# Fitting a minibinder to the helical surface of an acyl-CoA thioester hydrolase

The binder covered a mostly helical surface on an acyl-CoA thioester hydrolase from Alphaproteobacteria, where nonpolar side chains lay among acidic ones. All structures and binding outcomes described here were computed, and none was measured.

Target sequence: MTLRYLTPLTAEEQLAQGLSDPQPLAIADRVRFSELDTQNHVNNKAYMDWFERARVEHMFNVWRPLFDGLPRPRVAVHSATIRYVKEMLENESYVVTSRAESFRNSSIVFDQQIWSGDLRATLKLVAVMQTPDSHDRYPIPEALRAYLTDVEGARFEG

Starting 65-residue minibinder: MKVIVVPLGDSFYALVVLDSGEKQGASVEYDEEKGTLTVTPKPRHPKAKNYVPEIKRAVREFIAQ

Computed backbone of the complex, before any changes:
């Protein structure tokens, strides 16, 4: 099975990449030379870029129909905890995942992972949705709430 | 009645929203070789089968885009 890049992977494709628990969103990419530091290791901030690109795809492409014509929210990161499990090297292929773990009225907790044959990094991130122009809280639409619980297995926490 | 379709790789999620505000979700599997759609209501509901034809129509329209 040939690894497809920059497009959502099926559950079968995720299993083939060693993810034993397929995720609602998974996208493959390859480490670029520009992401290496002077010691030939992937710069720590590159991981956050990879997580963000996948999270943006998750929120604004996968969930787009569930906003049902409402304007795109502004997203503020409240907190993020990253764990670097194993370093990444030049030219490695990797898969970035994104899953909603839980949500409140206007916030979502994301669980994200990076895999390259094995687990390389994890991110737990709290995102707060805000109105695009005023930074007021943006309530998660009812259609999106239904999807998060029914499909992504997210827990509503009040 | 409205059906919101969310593509999930090689499958779909469909959400039926009635004029009353009542909602019924479903997962939809597409067998491209046979051209068939298999609809699984989420959650299950006695009336969910009533929406299957409209769910299939909405997903087929989405695929045809």
């Amino acid at each position: 099975m040939t690894l497809r890049y920059l497009t959502p992977l099926t559950a079968e494709e995720q299993l083939a990449q060693g993810l034993s628990d397929p995720q609602p969103l998974a996208i493959a990419d390859r480490v670029r030379f520009s992401e290496l530091d002077t010691q030939n290791h992937v710069n720590n901030k590159a991981y956050m870029d990879w997580f963000e690109r996948a999270r943006v795809e998750h929120m604004f492409n996968v969930w787009r129909p569930l906003f049902d014509g409402l304007p795109r929210p502004r997203v503020a990161v409240h907190s993020a905890t990253i764990r670097y499990v194993k370093e990444m090297l030049e030219n490695e292929s990797y898969v970035v995942t994104s899953r909603a773990e839980s949500f409140r009225n206007s916030s979502i907790v994301f669980d994200q992972q990076i895999w390259s044959g094995d687990l390389r990094a994890t991110l737990k991130l709290v995102a707060v949705m805000q109105t695009p122009d005023s930074h007021d809280r943006y309530p998660i639409p009812e259609a999106l709430r239904a999807y998060l619980t029914d499909v992504e297995g997210a827990r509503f926490e009040g | 009645m409205k059906v919101i379709v969310v593509p999930l790789g090689d499958s779909f999620y469909a959400l039926v929203v009635l004029d009353s505000g009542e909602k019924q979700g479903a997962s939809v599997e597409y067998d491209e070789e046979k051209g068939t759609l298999t609809v699984t209501p989420k959650p299950r509901h006695p009336k969910a089968k009533n929406y299957v034809p409209e769910i299939k129509r909405a997903v087929r329209e989405f695929i045809a885009q």

On the binder's first strand, Lys2 formed a salt bridge with target Asp68, while Ile4, Val6 and Leu8 lay across target Pro65, Leu66, Asp68 and Tyr147. Tyr13 and Leu15 on its second strand covered target Ala143, Ala146, Tyr147 and Val151, and Lys23 on its third met target Glu142. Each round mutated the best binder so far, called the working design, and was judged against it. Below, residues belong to the binder unless assigned to the target.

## The first strand and its surroundings

Round 1 put serine in place of Lys42, a loop residue that grazed target Asp150. Predicted affinity fell. No reliable pose emerged, leaving the cause uncertain.

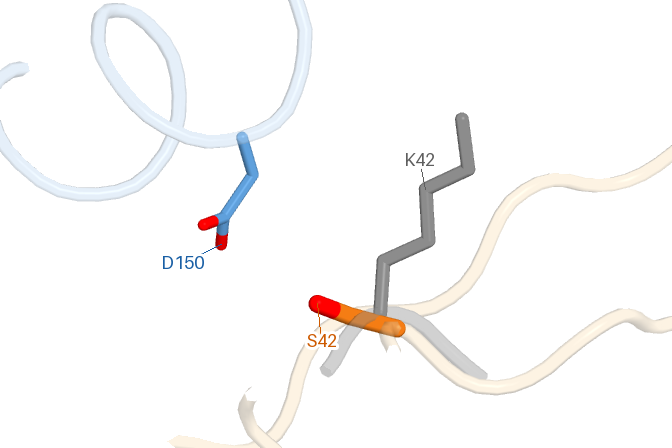
Serine (orange) in place of Lys42 (gray), laid onto the earlier pose beside target Asp150 (blue). Here and below, any dashes link polar atoms that lie close in one sampled model; the text counts only contacts that most of the models share.

Round 2 combined serine in place of Ile4, phenylalanine in place of Tyr13 and threonine in place of Lys42. Ile4 had rested on target Pro65 and Asp68, Tyr13 on target Tyr147 and Val151, and Lys42 lightly on target Asp150. The variant was predicted to bind more weakly and could not be placed with confidence. Losing nonpolar bulk at position 4 may have contributed.

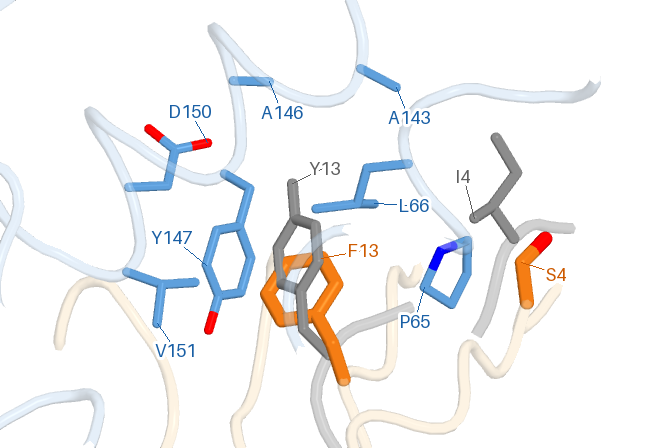
Phe13 and Ser4 mutations near target Pro65, Leu66, Tyr147 and Asp150.

Round 3 tried arginine in place of Leu8, phenylalanine in place of Tyr13 and glutamate in place of Pro43. Leu8 and Tyr13 had shared target Tyr147, while Pro43 brushed target Asp150. Predicted binding was weaker, with no dependable pose. Either new charge could have been unfavorable, one on a nonpolar patch and the other near an acid.

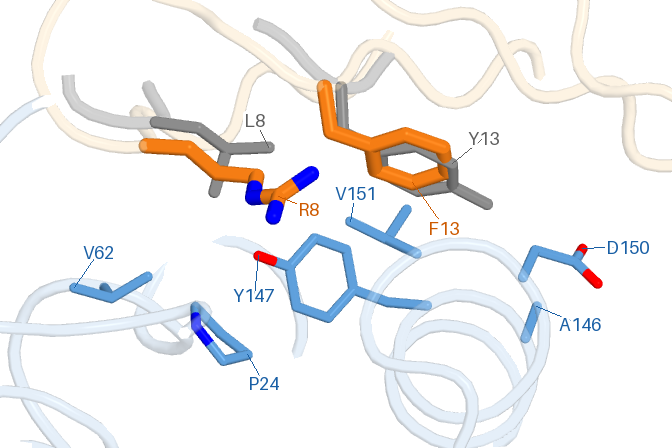
Phe13 and Arg8 mutations near target Tyr147, Asp150 and Val151.

Round 4 introduced alanine in place of Val6, threonine in place of Asp10 and arginine in place of Lys23. Val6 had covered target Pro65 and Leu66, Asp10 had skimmed target Thr10, and Lys23 had met target Glu142. The result was expected to be a weaker binder. Its placement was unresolved, and no single mutation could be blamed.

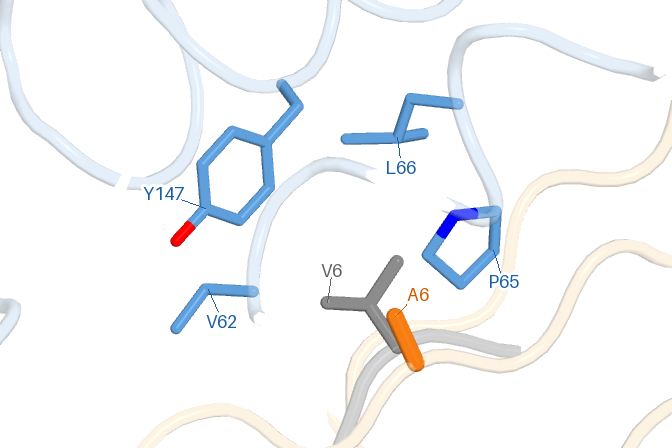
Alanine in place of Val6, laid onto the earlier pose near target Pro65 and Leu66.

Round 5 tested methionine in place of Leu8, which lay against target Tyr147. Predicted affinity fell, and the pose became uncertain. Both side chains are nonpolar, so leucine's branched, less flexible shape may have mattered.

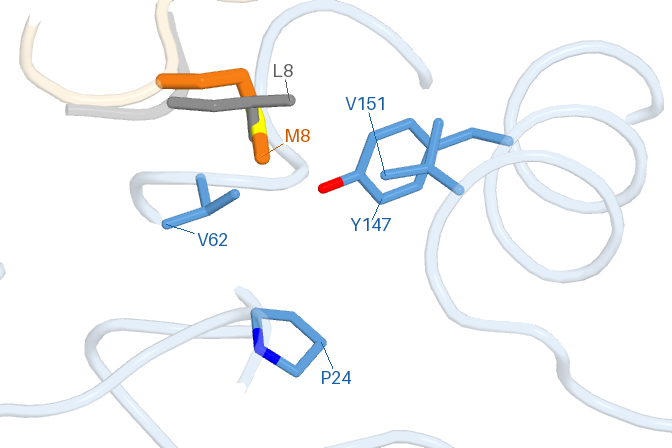
Methionine in place of Leu8 near target Val62, Tyr147 and Val151.

Round 6 put isoleucine in place of Pro7, a first-strand residue without lasting target contact. Predicted binding was essentially unchanged, and the mutation was not kept. Isoleucine only brushed target Val62, apparently adding little buried surface.

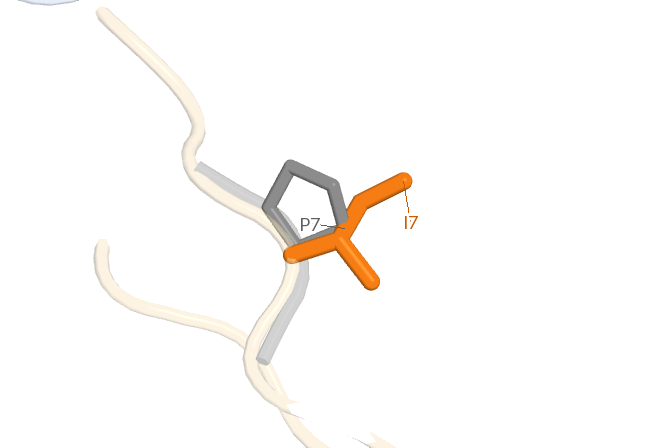
Isoleucine in place of Pro7, with no target residue close enough to draw.

Round 7 combined serine in place of Val6, tyrosine in place of Leu8 and phenylalanine in place of Tyr13. Together, the original residues had covered target Pro65, Leu66, Tyr147 and Val151. The variant was predicted to bind more weakly and had no reliable pose. Changing size and polarity across this patch may have disturbed its packing.

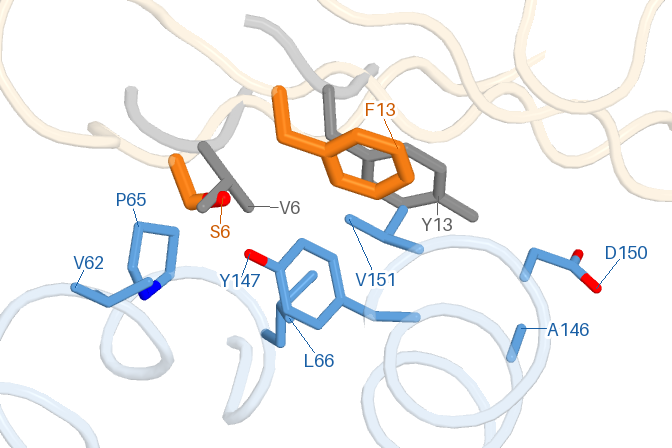
Phe13 and Ser6 mutations near target Pro65, Leu66, Tyr147 and Val151.

## Across the three strands

Round 8 put leucine in place of Lys23, which had leaned on target Glu142 without a salt bridge. Predicted affinity rose sharply, and this became the working design. Leu23 still met target Glu142. Elsewhere, Leu8 reached target Val151, Lys42 settled against target Asp150 and hydrogen-bonded to its backbone, and Val6 lost target Pro65. Leucine may have suited the glutamate's nonpolar stem and the nearby target alanines, letting the whole sheet sit better.

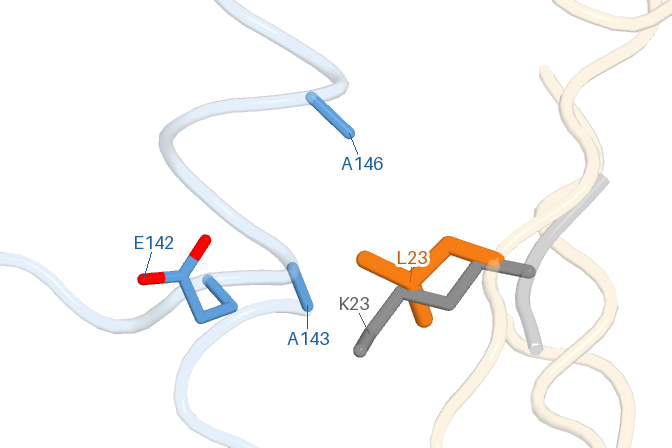
Leucine in place of Lys23 near target Glu142, Ala143 and Ala146.

Round 9 introduced phenylalanine in place of both Leu8 and Leu23, with tyrosine in place of Arg44. Leu8 had contacted target Tyr147 and Val151, and Leu23 target Glu142. Arg44, in a loop, had touched target Thr149 and formed a salt bridge with target Asp150. Predicted binding was far weaker, with no trustworthy pose. Crowding by the rings and loss of the charge were both plausible causes.

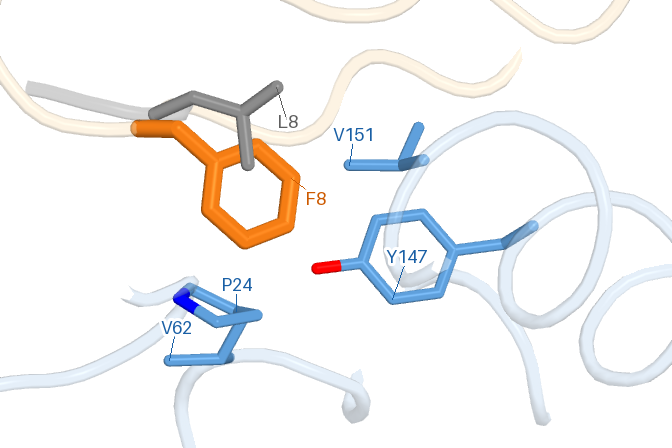
Phenylalanine in place of Leu8, laid onto the earlier pose near target Tyr147 and Val151.

Round 10 tried glutamine in place of Ile4, proline in place of Asp10 and asparagine in place of His45. Ile4 had rested on target Pro65 and Asp68, Asp10 had met target Thr10, and His45 had hydrogen-bonded to target Asp150. Predicted affinity fell steeply, and the binder could not be positioned reliably. Separate parts of the interface had changed together, obscuring the cause.

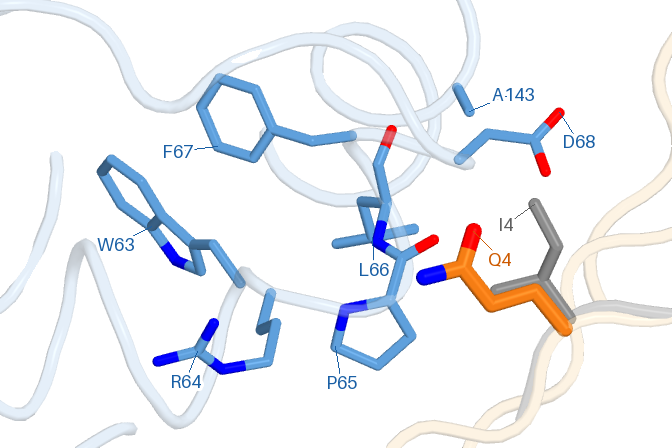
Glutamine in place of Ile4, laid onto the earlier pose near target Pro65, Leu66 and Asp68.

Round 11 combined isoleucine in place of Val6, threonine in place of Val17 on the second strand, and glutamate in place of Ala58 in the helix. Only Val6 had made steady contacts, with target Leu66 and Tyr147. Predicted affinity held about level, and the working design stayed. Ile6 added target Pro65 while the other two remained unengaged, suggesting room for a slightly larger branched residue at position 6.

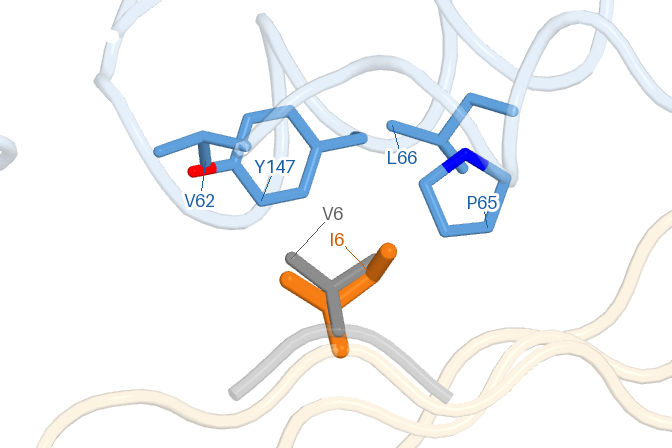
Isoleucine in place of Val6 near target Pro65, Leu66 and Tyr147.

Round 12 put tryptophan in place of Ile4, which sat against target Pro65 and Asp68. The variant was expected to be a much weaker binder. Tryptophan left both partners and met target Ala143 instead, probably because its broad ring could not fit where isoleucine had.

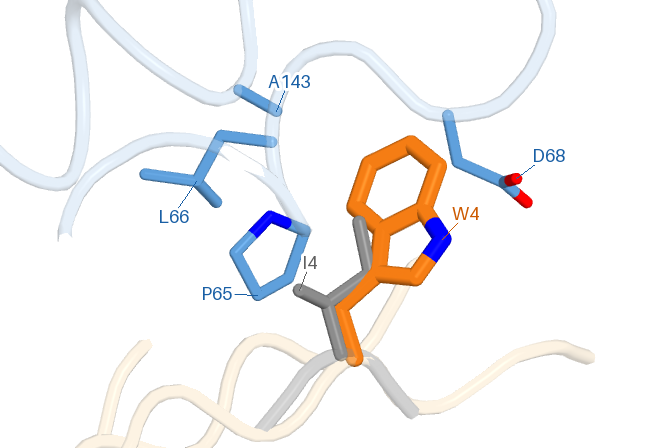
Tryptophan in place of Ile4 near target Pro65, Asp68 and Ala143.

## Around target Asp150

Round 13 tested phenylalanine in place of Tyr13 on its own. The tyrosine had lain against target Tyr147, Asp150 and Val151, hydrogen-bonding to the aspartate. Predicted binding was weaker. Phenylalanine kept target Tyr147 and Val151 but lost target Asp150, and Arg44 lost target Thr149. The hydroxyl therefore seemed useful, and its absence may also have counted in rounds 2, 3 and 7.

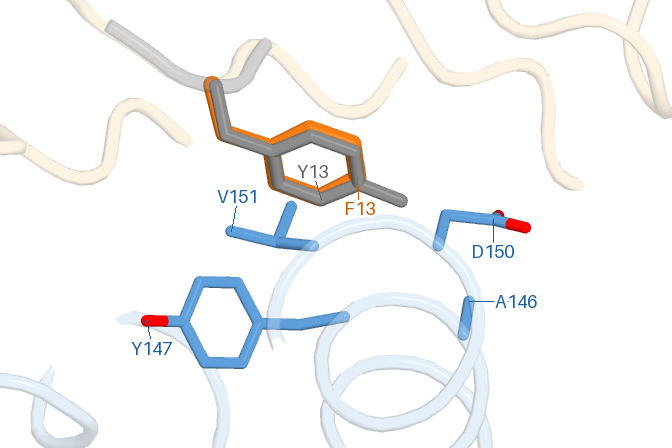
Phenylalanine in place of Tyr13 near target Tyr147, Asp150 and Val151.

Round 14 introduced lysine in place of both Pro7 and Arg44, with arginine in place of His45. Pro7 had lacked a steady partner, Arg44 had touched target Thr149 and paired with target Asp150, and His45 had hydrogen-bonded to that aspartate. The variant was predicted to bind more tightly, and all three mutations entered the working design.

Arg45 now lay against target Asp150 and supplied the salt bridge, while Lys44 made no lasting contact. Val6 gained target Val62, which Lys7 also grazed, and Lys42 lost its hydrogen bond to the target backbone. Position 45 may have offered arginine a better approach to the acid, though this round alone could not separate the mutations.

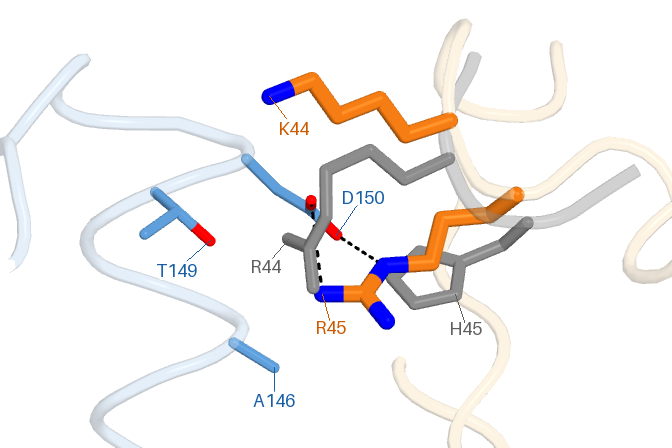
Arg45 and Lys44 mutations near target Ala146, Thr149 and Asp150.

Round 15 put histidine back in place of Arg45, the salt-bridge partner of target Asp150. Predicted affinity fell sharply. Histidine, shorter and usually uncharged, made no steady target contact. This supported a major role for Arg45, at least once Arg44 was no longer there to pair with the aspartate.

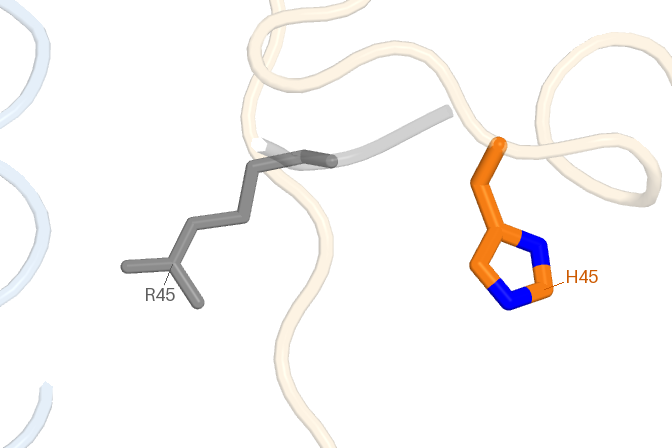
Histidine in place of Arg45, with the old binder laid onto the new pose and no target residue close enough to draw.

Round 16 tested alanine in place of Lys42, which rested on target Asp150. Predicted binding was about the same, and lysine was retained. Alanine preserved that contact, and Arg45 gained target Ala146. The charge at position 42 thus appeared dispensable here. Serine's poorer showing in round 1 could have reflected its polarity or the different surrounding sequence.

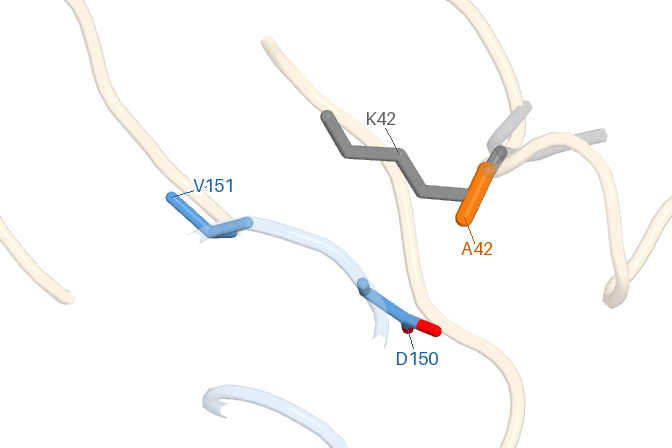
Alanine in place of Lys42 near target Asp150 and Val151.

## The rim of the interface

Round 17 combined proline in place of Gly9, alanine in place of Val16 and leucine in place of Ser27. Gly9, in a loop, had skimmed target Leu9 and Thr10, while the two strand residues had no steady target partners. The variant was predicted to bind more weakly. Pro9 met target Thr10, Leu27 brushed target Val151, and Asp10 gained packing and a backbone hydrogen bond with target Ala11. However, Arg45 lost its hold on target Asp150, which may have outweighed those gains.

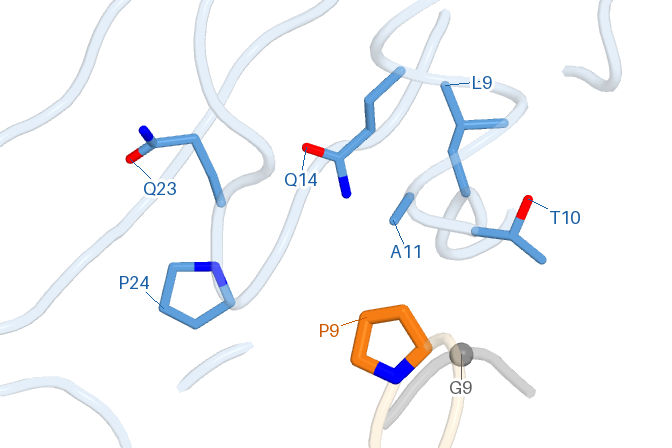
Proline in place of Gly9 near target Leu9, Thr10 and Ala11.

Round 18 tried proline in place of Ile4 and phenylalanine in place of both Leu23 and Arg45. Ile4 had covered target Pro65, Leu66 and Asp68, Leu23 had met target Glu142, and Arg45 had paired with target Asp150. Predicted binding was far weaker. Pro4 lost target Asp68, Phe23 added target Ala143 and Ala146, and Phe45 touched target Asp150 without a salt bridge. The missing charge and proline's poor fit to a strand were likely contributors.

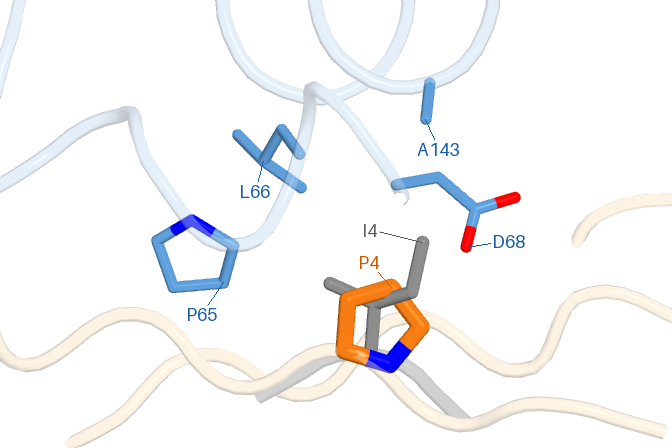
Proline in place of Ile4 near target Pro65, Leu66 and Asp68.

Round 19 put isoleucine in place of Leu23, which lay against target Glu142. Predicted affinity fell. Isoleucine kept that contact and reached target Ala146, which Leu15 lost, while Lys2 gained packing against target Asp68. Branching closer to the backbone may have displaced Leu15 from a better contact.

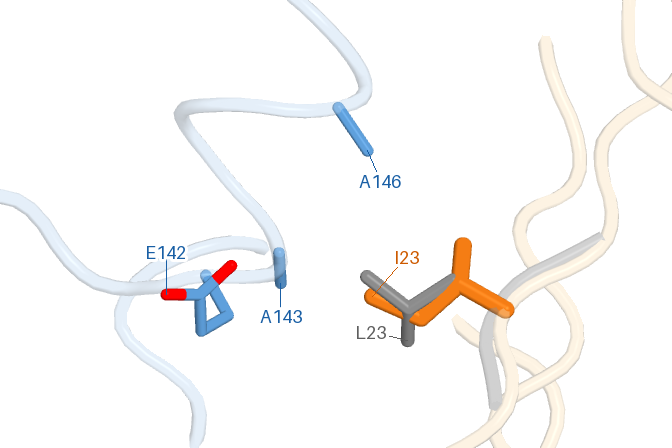
Isoleucine in place of Leu23 near target Glu142, Ala143 and Ala146.

## The whole interface

The best design came from round 14 and carried Lys7, Leu23, Lys44 and Arg45. It was predicted to bind far more tightly than the starting binder, with a confidently modelled interface.

Final sequence: MKVIVVKLGDSFYALVVLDSGELQGASVEYDEEKGTLTVTPKPKRPKAKNYVPEIKRAVREFIAQ

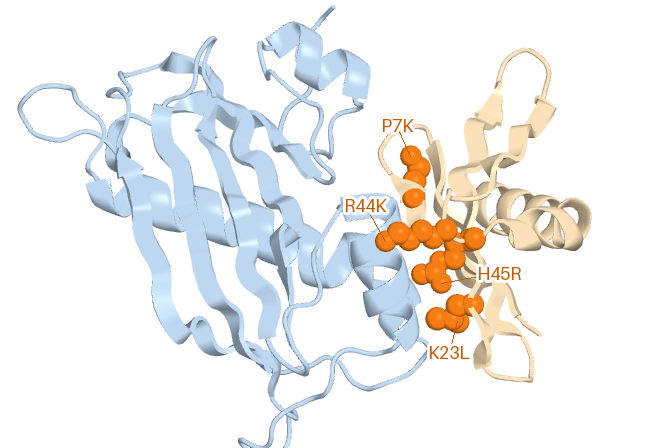
The final complex, with the target pale blue, the binder pale orange and side chains that differ from the start as orange spheres.

The predictions favored a sheet of medium-sized, branched nonpolar residues. Ile4, valine or isoleucine at position 6, and Leu8 covered target Val62, Pro65, Leu66, Tyr147 and Val151, while Leu15 covered target Ala143 and Ala146. At position 23, leucine was preferred to lysine and isoleucine, despite the neighboring target Glu142. Target Asp150 was best served by the hydroxyl of Tyr13 and a salt bridge from Arg45. Lys2 paired with target Asp68, although neither it nor Leu15 was varied.

The predictions disfavored tryptophan at position 4, methionine at position 8 and, less certainly because they were tried only in combinations, small or polar replacements for Ile4, Val6 and Leu8. Positions 7 and 42 tolerated some change. Added contacts at the rim brought no predicted benefit when they came at the expense of the salt bridge to target Asp150 or the packing of Leu15.